# How an antibody Fv reads a two-helix patch on a DUF1330 protein

The surface covered here is a patch of two helical stretches, where greasy side chains sit among charged ones. It belongs to a DUF1330 domain-containing protein from Pseudomonadota, and the binder is an antibody Fv with a heavy and a light chain. All structures and all effects on binding below are computed, judged from how a structure prediction model rates the interface; nothing is measured, and whether any design really binds is unknown.

Target sequence: MTAYWIAHVTVLDPAKYKDYTDIAPLAFRKFGAVFLARGGASQSLEGESFERHVVIRFDDMQTALACYHSPEYQAAKSKRDGHCRAQIAIVEGLEG

Starting design: VH: EVQLVESGGGLVQPGGSLRLSCAASGFTYEYSMLHWVRQAPGKGLEWVAATDKNNVLTTYADSVKGRFTISADTSKNTAYLQMNSLRAEDTAVYYCARAAFTYYFVFTYWGQGTLVTVSS VL: DIQMTQSPSSLSASVGDRVTITCRASQSIYSLVAWYQQKPGKAPKLLIYSAKRLQSGVPSRFSGSRSGTDFTLTISSLQPEDFATYYCQQYYNSYTFGQGTKVEIK

Structure prediction before any mutation:
Amino acid sequence: MTAYWIAHVTVLDPAKYKDYTDIAPLAFRKFGAVFLARGGASQSLEGESFERHVVIRFDDMQTALACYHSPEYQAAKSKRDGHCRAQIAIVEGLEG
Amino acid sequence: EVQLVESGGGLVQPGGSLRLSCAASGFTYEYSMLHWVRQAPGKGLEWVAATDKNNVLTTYADSVKGRFTISADTSKNTAYLQMNSLRAEDTAVYYCARAAFTYYFVFTYWGQGTLVTVSS
Amino acid sequence: DIQMTQSPSSLSASVGDRVTITCRASQSIYSLVAWYQQKPGKAPKLLIYSAKRLQSGVPSRFSGSRSGTDFTLTISSLQPEDFATYYCQQYYNSYTFGQGTKVEIK
Repeated sequence: MTAYWIAHVTVLDPAKYKDYTDIAPLAFRKFGAVFLARGGASQSLEGESFERHVVIRFDDMQTALACYHSPEYQAAKSKRDGHCRAQIAIVEGLEG
Repeated sequence: EVQLVESGGGLVQPGGSLRLSCAASGFTYEYSMLHWVRQAPGKGLEWVAATDKNNVLTTYADSVKGRFTISADTSKNTAYLQMNSLRAEDTAVYYCARAAFTYYFVFTYWGQGTLVTVSS
Repeated sequence: DIQMTQSPSSLSASVGDRVTITCRASQSIYSLVAWYQQKPGKAPKLLIYSAKRLQSGVPSRFSGSRSGTDFTLTISSLQPEDFATYYCQQYYNSYTFGQGTKVEIK
């Protein structure tokens, strides 16, 4: 079952957030992830509003979780701590 | 075209030091890892060290940890391997290697290799 | 470091034979395995990545598979140019290679 990494982000410090985006793709590519949406134009319809949205597809839930817990992603995450507001979930997709 | 050129190999006594360089041309891989891989005469491939362009994701093989230091200098498009406390078992051809595509951790581009001989 | 136990260390085969080389990882590495071909005096050439994905320009007679921590490179019909040494490599954590398999054509 494919899995989807869905992130909603408001960038508080663009210069420091760039330190995260410089490294995070290394983790995503390592685990075979495919970006489906990456900060494109968006409309907030209900609830808390975020300015940036990312959707990433993984081969399965275990691979997406391995990417999140990988040293590469955790190093990237430490660069964004305190410099953005983020809500991130991984959700299992429908049968592919 | 993408080219990787290693230099700095030579003969050194046990306990000595050498610094290898890998100059890259023909590409910009902002997110690709920079690697050193070695091959002792008549033996298989052994990964040595890796880093990213910002020296944040630096890792080493257990066999060289504490003795070797990898670094990248993006202003010169060059990677370095500082080898200290060299031992006879470090004798090998040292290759630098990089991925063909952004974000890949697999080795499509390899240099010609530079020989390091550690001998009394 | 994660160990990659590759077998066999060498094999002899005829043109047209199906050749299978295996690697076993010492722990889970998901599908983060690459396969390389190296001919004498040359740098290695990437064949397969992500356990099953064929690198561009590599003939379709090469394929890769995974079962748990066991990984397999298969050459469906061996050709004269396939005489080489083959290496698996895990790239999950550290980037360790298997010991290599020398394929000799007889």

Numbering runs sequentially along each chain. In the starting model, the heavy chain covers target I23, P25, L26, R29 and E72 with its three CDRs. Light-chain Y30 lies against target Q62 and A66, L32 against K30 and F31, and the backbones of Y91 and Y92 hydrogen-bond to K30. Each mutant below is compared with the incumbent, the best design so far.

## Heavy D52S + heavy Y104L + heavy F105A + light Y95R

This mutant is far less likely to bind, by the model, and the incumbent stays. In the incumbent, heavy Y104 lies against target R29 and F105 against L26 and K30, while heavy D52 and light Y95 make only slight contacts. None of the four new side chains is placed reliably. Light R95 would bring positive charge near target K30, a possible contributor, but the replacements cannot be separated.

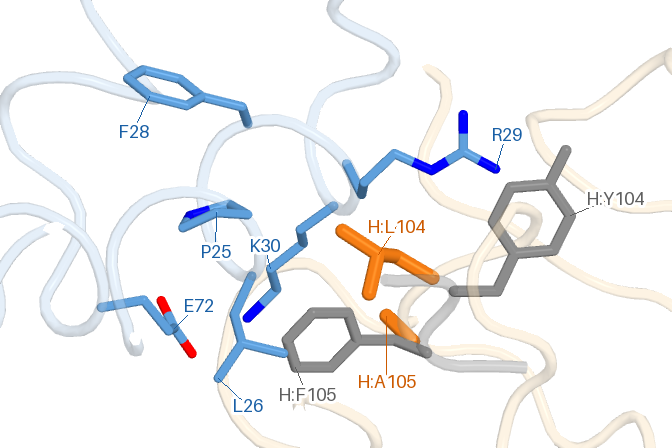
Close-up of heavy Y104L + F105A laid onto the earlier design's pose, with old side chains gray, new ones orange and target residues, including L26, R29 and K30, blue. Each close-up shows one of several predicted models, with close polar atoms joined by dashes; the discussion ignores those that don't recur across predictions.

## Heavy V56I

Predicted affinity is essentially unchanged, so V56 is kept. This CDR-H2 residue sits against target I23, and isoleucine does the same. The two side chains are both aliphatic and close in size, which probably explains the tie. Heavy F105 loses its contact with L26, at no clear cost.

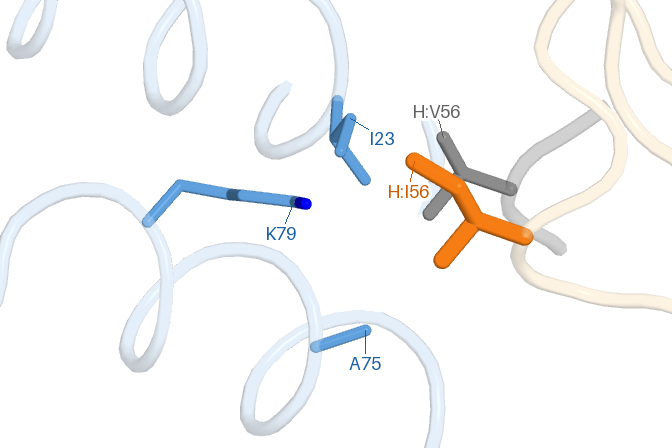
Close-up of heavy V56I near target I23, A75 and K79.

## Light Y30N

The replacement is predicted to be damaging, and the incumbent stands. Light Y30, in CDR-L1, rests on target Q62 and A66; N30 has no dependable position there. Asparagine is smaller, more polar and not aromatic, so it likely covers this patch poorly.

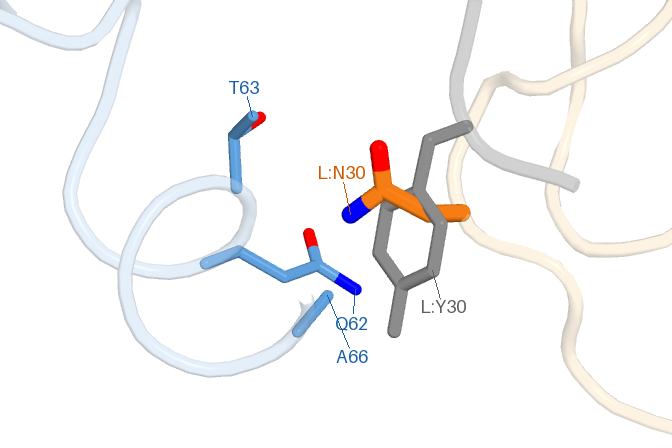
Close-up of light Y30N near target Q62, T63 and A66.

## Heavy F105G

Computed binding goes up, and G105 is carried forward. The gain comes despite a loss: F105 lies against target L26 and K30 from CDR-H3, whereas glycine, with no side chain, keeps no lasting contact. The listed contacts don't explain the improvement; they suggest only that the bulky ring isn't needed here.

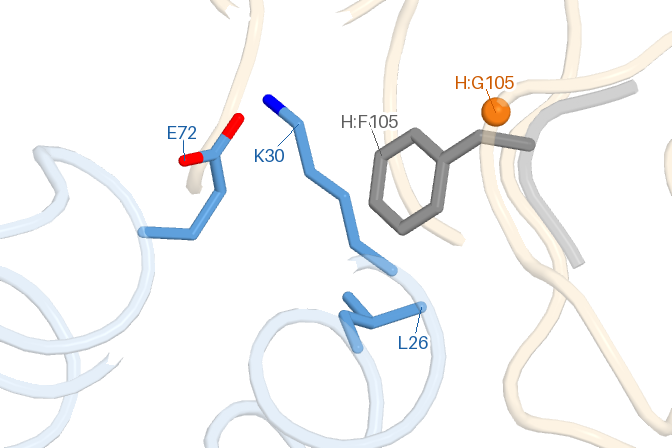
Close-up of heavy F105G near target L26, K30 and E72.

## Heavy L57Y

By the model, this mutant is much less likely to bind, and L57 remains. The leucine, in CDR-H2, nestles against target I23, L26 and E72. Tyrosine finds no reliable place among them, perhaps because its ring is too large for the space leucine fills.

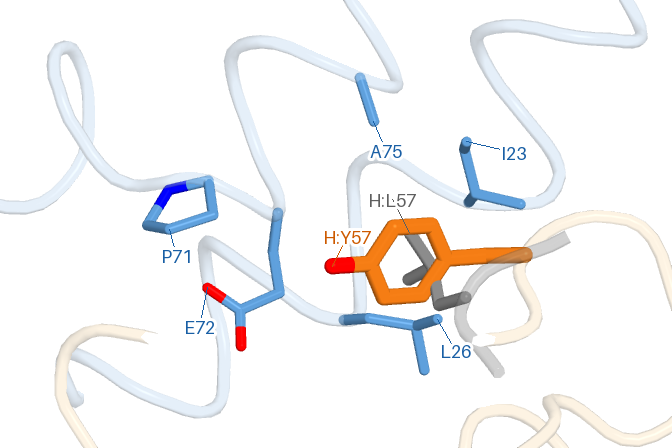
Close-up of heavy L57Y near target I23, L26, P71, E72 and A75.

## Light Y30F

This replacement is predicted to be tolerated, without a gain, so Y30 is retained. The tyrosine touches target A66 in the current model; phenylalanine covers both Q62 and A66. Removing the hydroxyl changes little, which suggests that the aromatic ring does most of the work at this position.

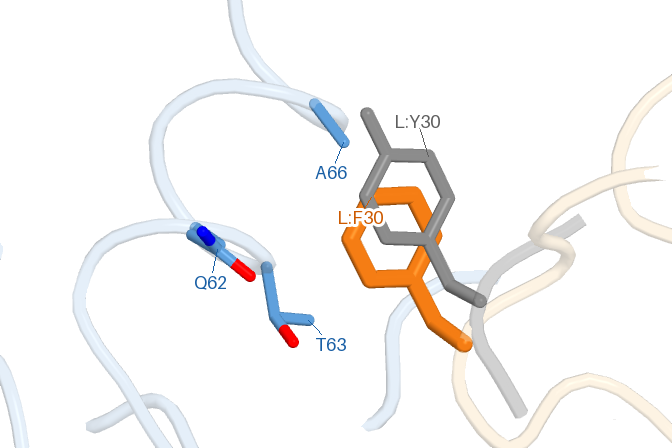
Close-up of light Y30F near target Q62, T63 and A66.

## Heavy S32N

Computed binding holds level, and S32 stays. Serine in CDR-H1 only grazes target L26, and asparagine does no more. Both are small and polar, consistent with so little changing.

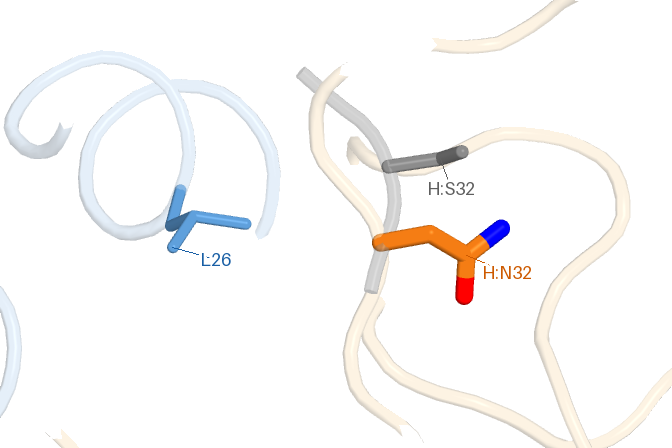
Close-up of heavy S32N near target L26.

## Heavy S32P

Predicted affinity decreases, and the incumbent keeps its serine. The slight contact with target L26 gives way to a proline that the model cannot place with assurance. Proline lacks serine's polar hydroxyl, which may matter, but so light a contact leaves the cause open.

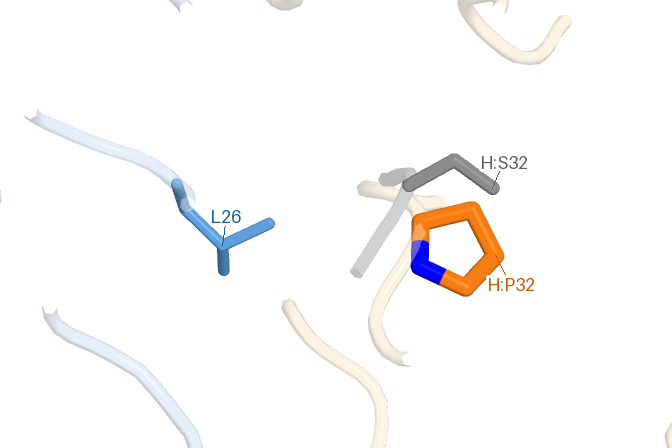
Close-up of heavy S32P near target L26.

## Heavy F101W + light L32F

Together these replacements are predicted to be strongly damaging, and neither is kept. Heavy F101 lies at the edge of target R29, while light L32 sits against K30 and F31. Both new side chains lose any trustworthy placement. Each is bulkier than the one it replaces, so crowding is plausible, though the pair doesn't show on which chain.

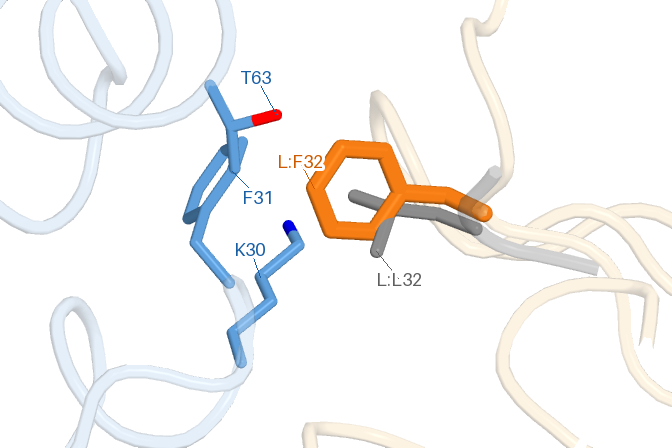
Close-up of light L32F laid onto the earlier design's pose, near target K30, F31 and T63.

## Heavy Y31M + heavy D52R

The model makes this mutant far less likely to bind, so Y31 and D52 both remain. Y31 in CDR-H1 lies against target D22, P25 and R29, and D52 in CDR-H2 lightly meets L26. Neither M31 nor R52 settles. One change removes an aromatic ring and the other reverses a charge; either could be responsible.

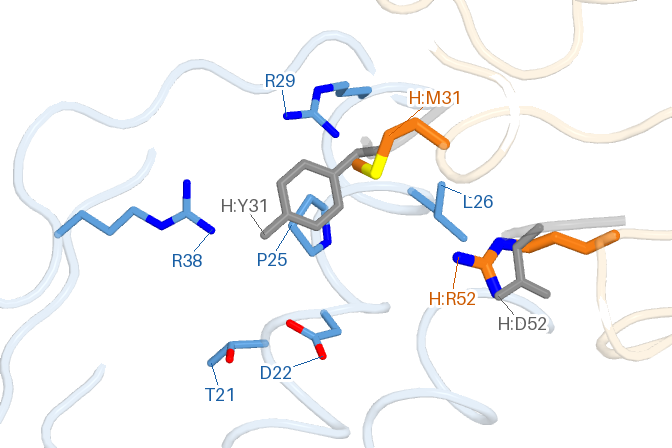
Close-up of heavy Y31M + D52R near target T21, D22, P25, L26, R29 and R38.

## Heavy L57F

Computed binding goes down sharply, and L57 is kept again. Its contacts with target I23, L26 and E72 are not reliably replaced by phenylalanine. Since this ring has no hydroxyl, the polar group of tyrosine cannot be the whole problem in L57Y; the bulk of an aromatic ring is the likelier common fault.

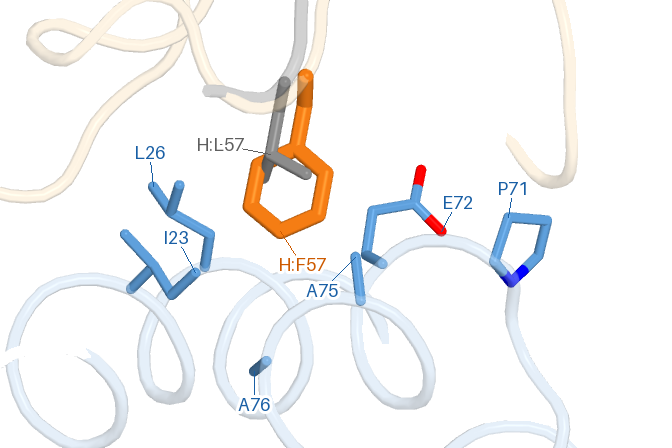
Close-up of heavy L57F near target I23, L26, P71, E72, A75 and A76.

## Heavy Y104R

This replacement is predicted to be damaging, and the incumbent holds its place. Y104, in CDR-H3, now leans on target L26, R29 and K30. The arginine has no dependable position, and its positive charge is probably unwelcome beside two target residues that are also positive.

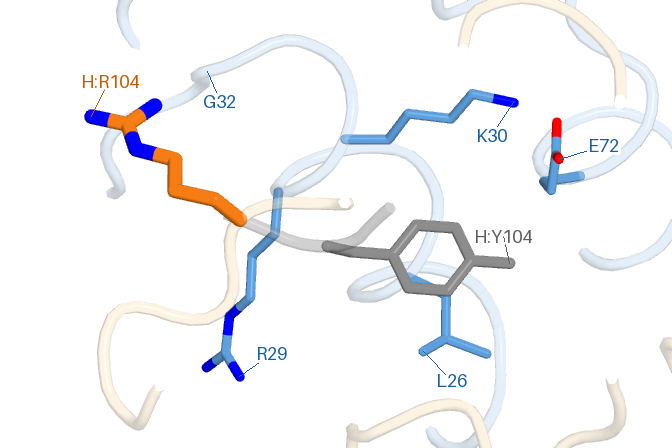
Close-up of heavy Y104R laid onto the earlier design's pose, near target L26, R29, K30, G32 and E72.

## Heavy Y104G

Here the mutant is more likely to bind, by the model, and G104 joins the incumbent. The tyrosine's contacts with target L26, R29 and K30 disappear, and a hydrogen bond forms between the backbones of G104 and R29. That bond may help offset the lost side chain, but it need not account for the whole gain.

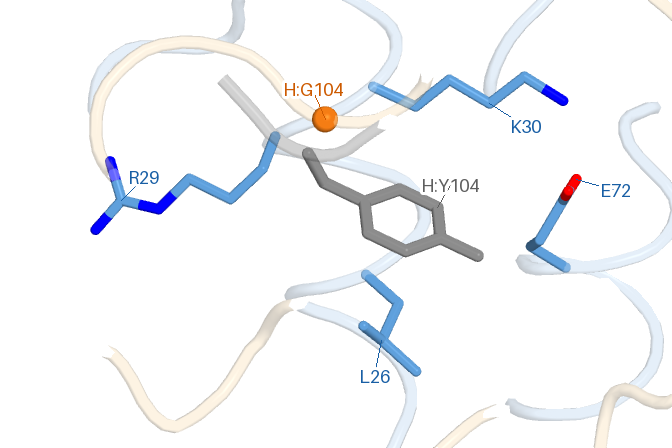
Close-up of heavy Y104G near target L26, R29, K30 and E72.

## Heavy S32D + heavy Y103K + light R53K + light Y92Q

The combination is predicted to be advantageous, and all four replacements are carried forward. Heavy D32 lightly touches target L26 and R29, whose positive charge may suit it. Heavy K103 gives up Y103's contact with G32. Light K53 preserves R53's salt bridge with D59, while light Q92 trades contacts with K30 and F31 for A66. Elsewhere, the backbone of heavy A100 bonds to R29, light N93 meets P71 and light Y95 hydrogen-bonds to K30. No single replacement can claim the gain.

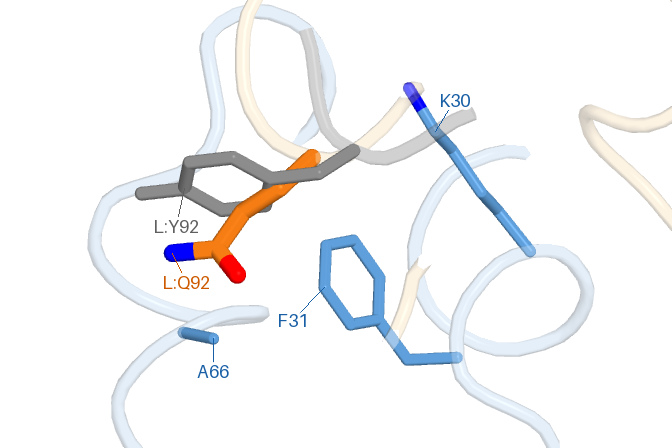
Close-up of light Y92Q near target K30, F31 and A66.

## Heavy M33R

Predicted affinity barely moves, and M33 stays. Methionine sits against target L26; arginine instead forms a salt bridge with E72, its opposite in charge. The backbone of heavy G105 also gains a hydrogen bond with K30's, but heavy Y31 and A100 lose their backbone bonds to R29, and light Y91 leaves K30's side. Gains and losses may roughly cancel.

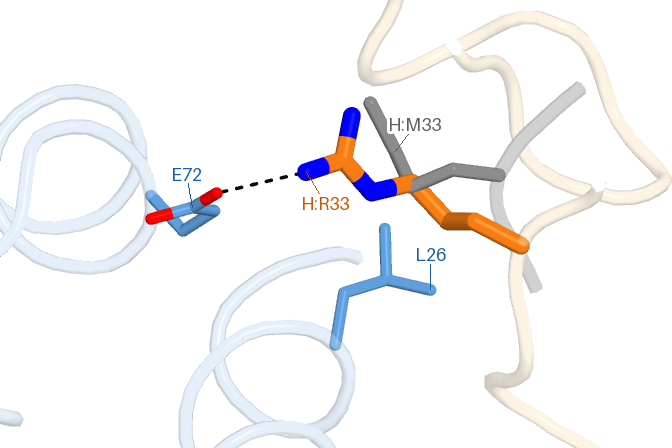
Close-up of heavy M33R near target L26 and E72.

## Light S31P

Computed binding falls, so S31 is retained. Serine only brushes target T63, whereas proline rests on Q62. Light Q92 meanwhile loses A66. The added contact evidently doesn't compensate in the model, and the contacts alone don't say why.

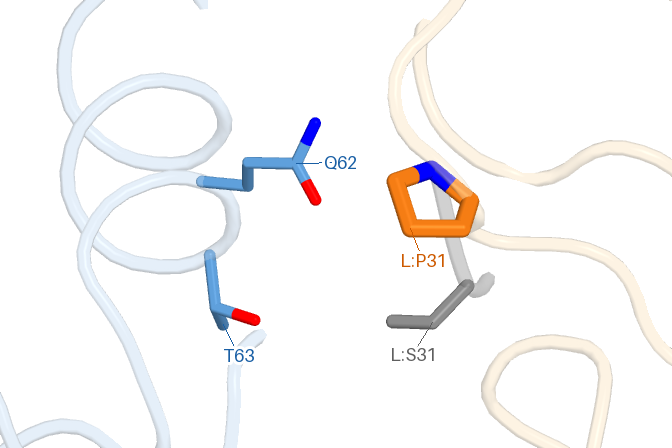
Close-up of light S31P near target Q62 and T63.

## Light S31G + light L32I

Predicted affinity increases, and both replacements enter the incumbent. G31 drops the faint contact with target T63. I32 keeps L32's contact with F31 and adds T63 and A66, a sensible match for an aliphatic side chain. Light Y91 and Q92 lose contacts with K30 and A66, respectively. The broader reach of I32 may help, but the two replacements are not tested apart.

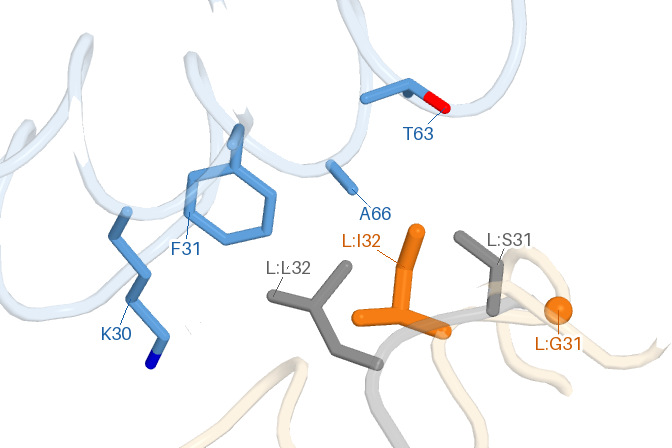
Close-up of light L32I + S31G near target K30, F31, T63 and A66.

## Heavy Y31F + light K53Y + light Y91D + light S94H

This mutant is predicted to be severely damaging, and none of its replacements is kept. Heavy Y31 rests on target P25 and L26 and bonds to R29 through its backbone; light K53 pairs with D59, the Y91 backbone bonds to K30, and S94 makes slight contacts. No new side chain is placed securely. K53Y removes the positive charge facing D59, a likely cost, but the blame cannot be divided.

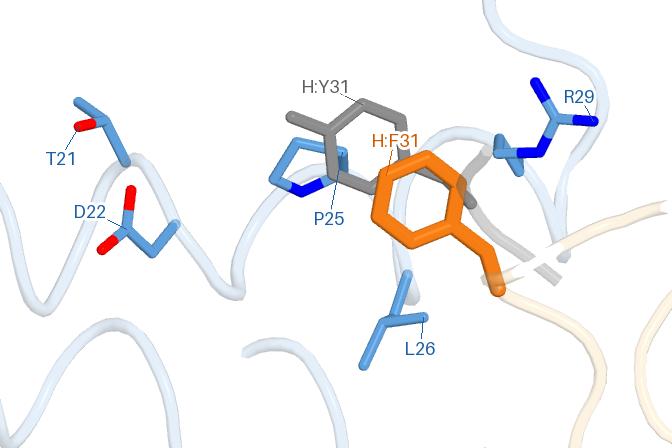
Close-up of heavy Y31F near target T21, D22, P25, L26 and R29.

## The best design

The overall best is the incumbent carrying heavy S32D + Y103K + Y104G + F105G and light S31G + L32I + R53K + Y92Q. By the model, it is far more likely to bind than the starting design.

Best design: VH: EVQLVESGGGLVQPGGSLRLSCAASGFTYEYDMLHWVRQAPGKGLEWVAATDKNNVLTTYADSVKGRFTISADTSKNTAYLQMNSLRAEDTAVYYCARAAFTKGGVFTYWGQGTLVTVSS VL: DIQMTQSPSSLSASVGDRVTITCRASQSIYGIVAWYQQKPGKAPKLLIYSAKKLQSGVPSRFSGSRSGTDFTLTISSLQPEDFATYYCQQYQNSYTFGQGTKVEIK

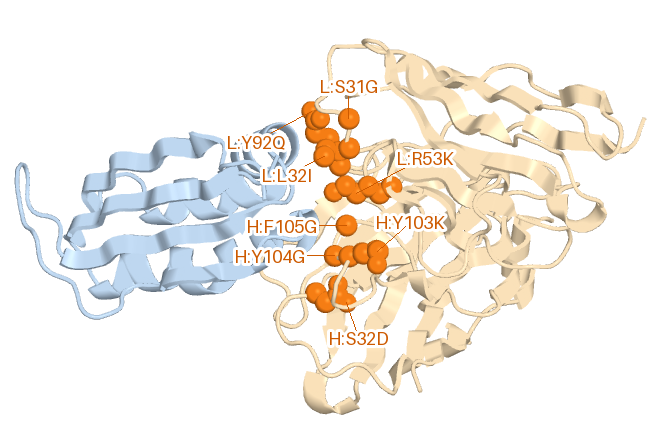
The whole final complex, with the target pale blue, the binder pale orange and the side chains that differ from the start as orange spheres.

## What this target wants from a binder

The predictions favor a compact aliphatic residue at heavy 57, against target L26 and E72; both aromatic replacements there are strongly unfavorable. Heavy 56 accepts valine or isoleucine beside I23, and heavy 33 accepts methionine against L26 or arginine facing E72.

In CDR-H3, glycine is favored at heavy 104 and 105, and arginine at 104 is best avoided near R29 and K30. Heavy 32 tolerates small polar residues, with aspartate seen only in a favorable group, but not proline. Keeping heavy Y31 and D52 is prudent, although their replacements are tested only in company.

On the light chain, position 30 calls for an aromatic ring over Q62 and A66. Position 32 suits leucine or isoleucine near F31; phenylalanine is doubtful, having failed only alongside another change. Proline is disfavored at 31. A positive side chain at 53 can pair with D59, and keeping Y91 preserves a backbone bond to K30, though the case against changing either rests on a group.

The broad lesson is to fit modest greasy side chains to the greasy surface, match charges with their opposites, and not assume that more bulk means better predicted binding.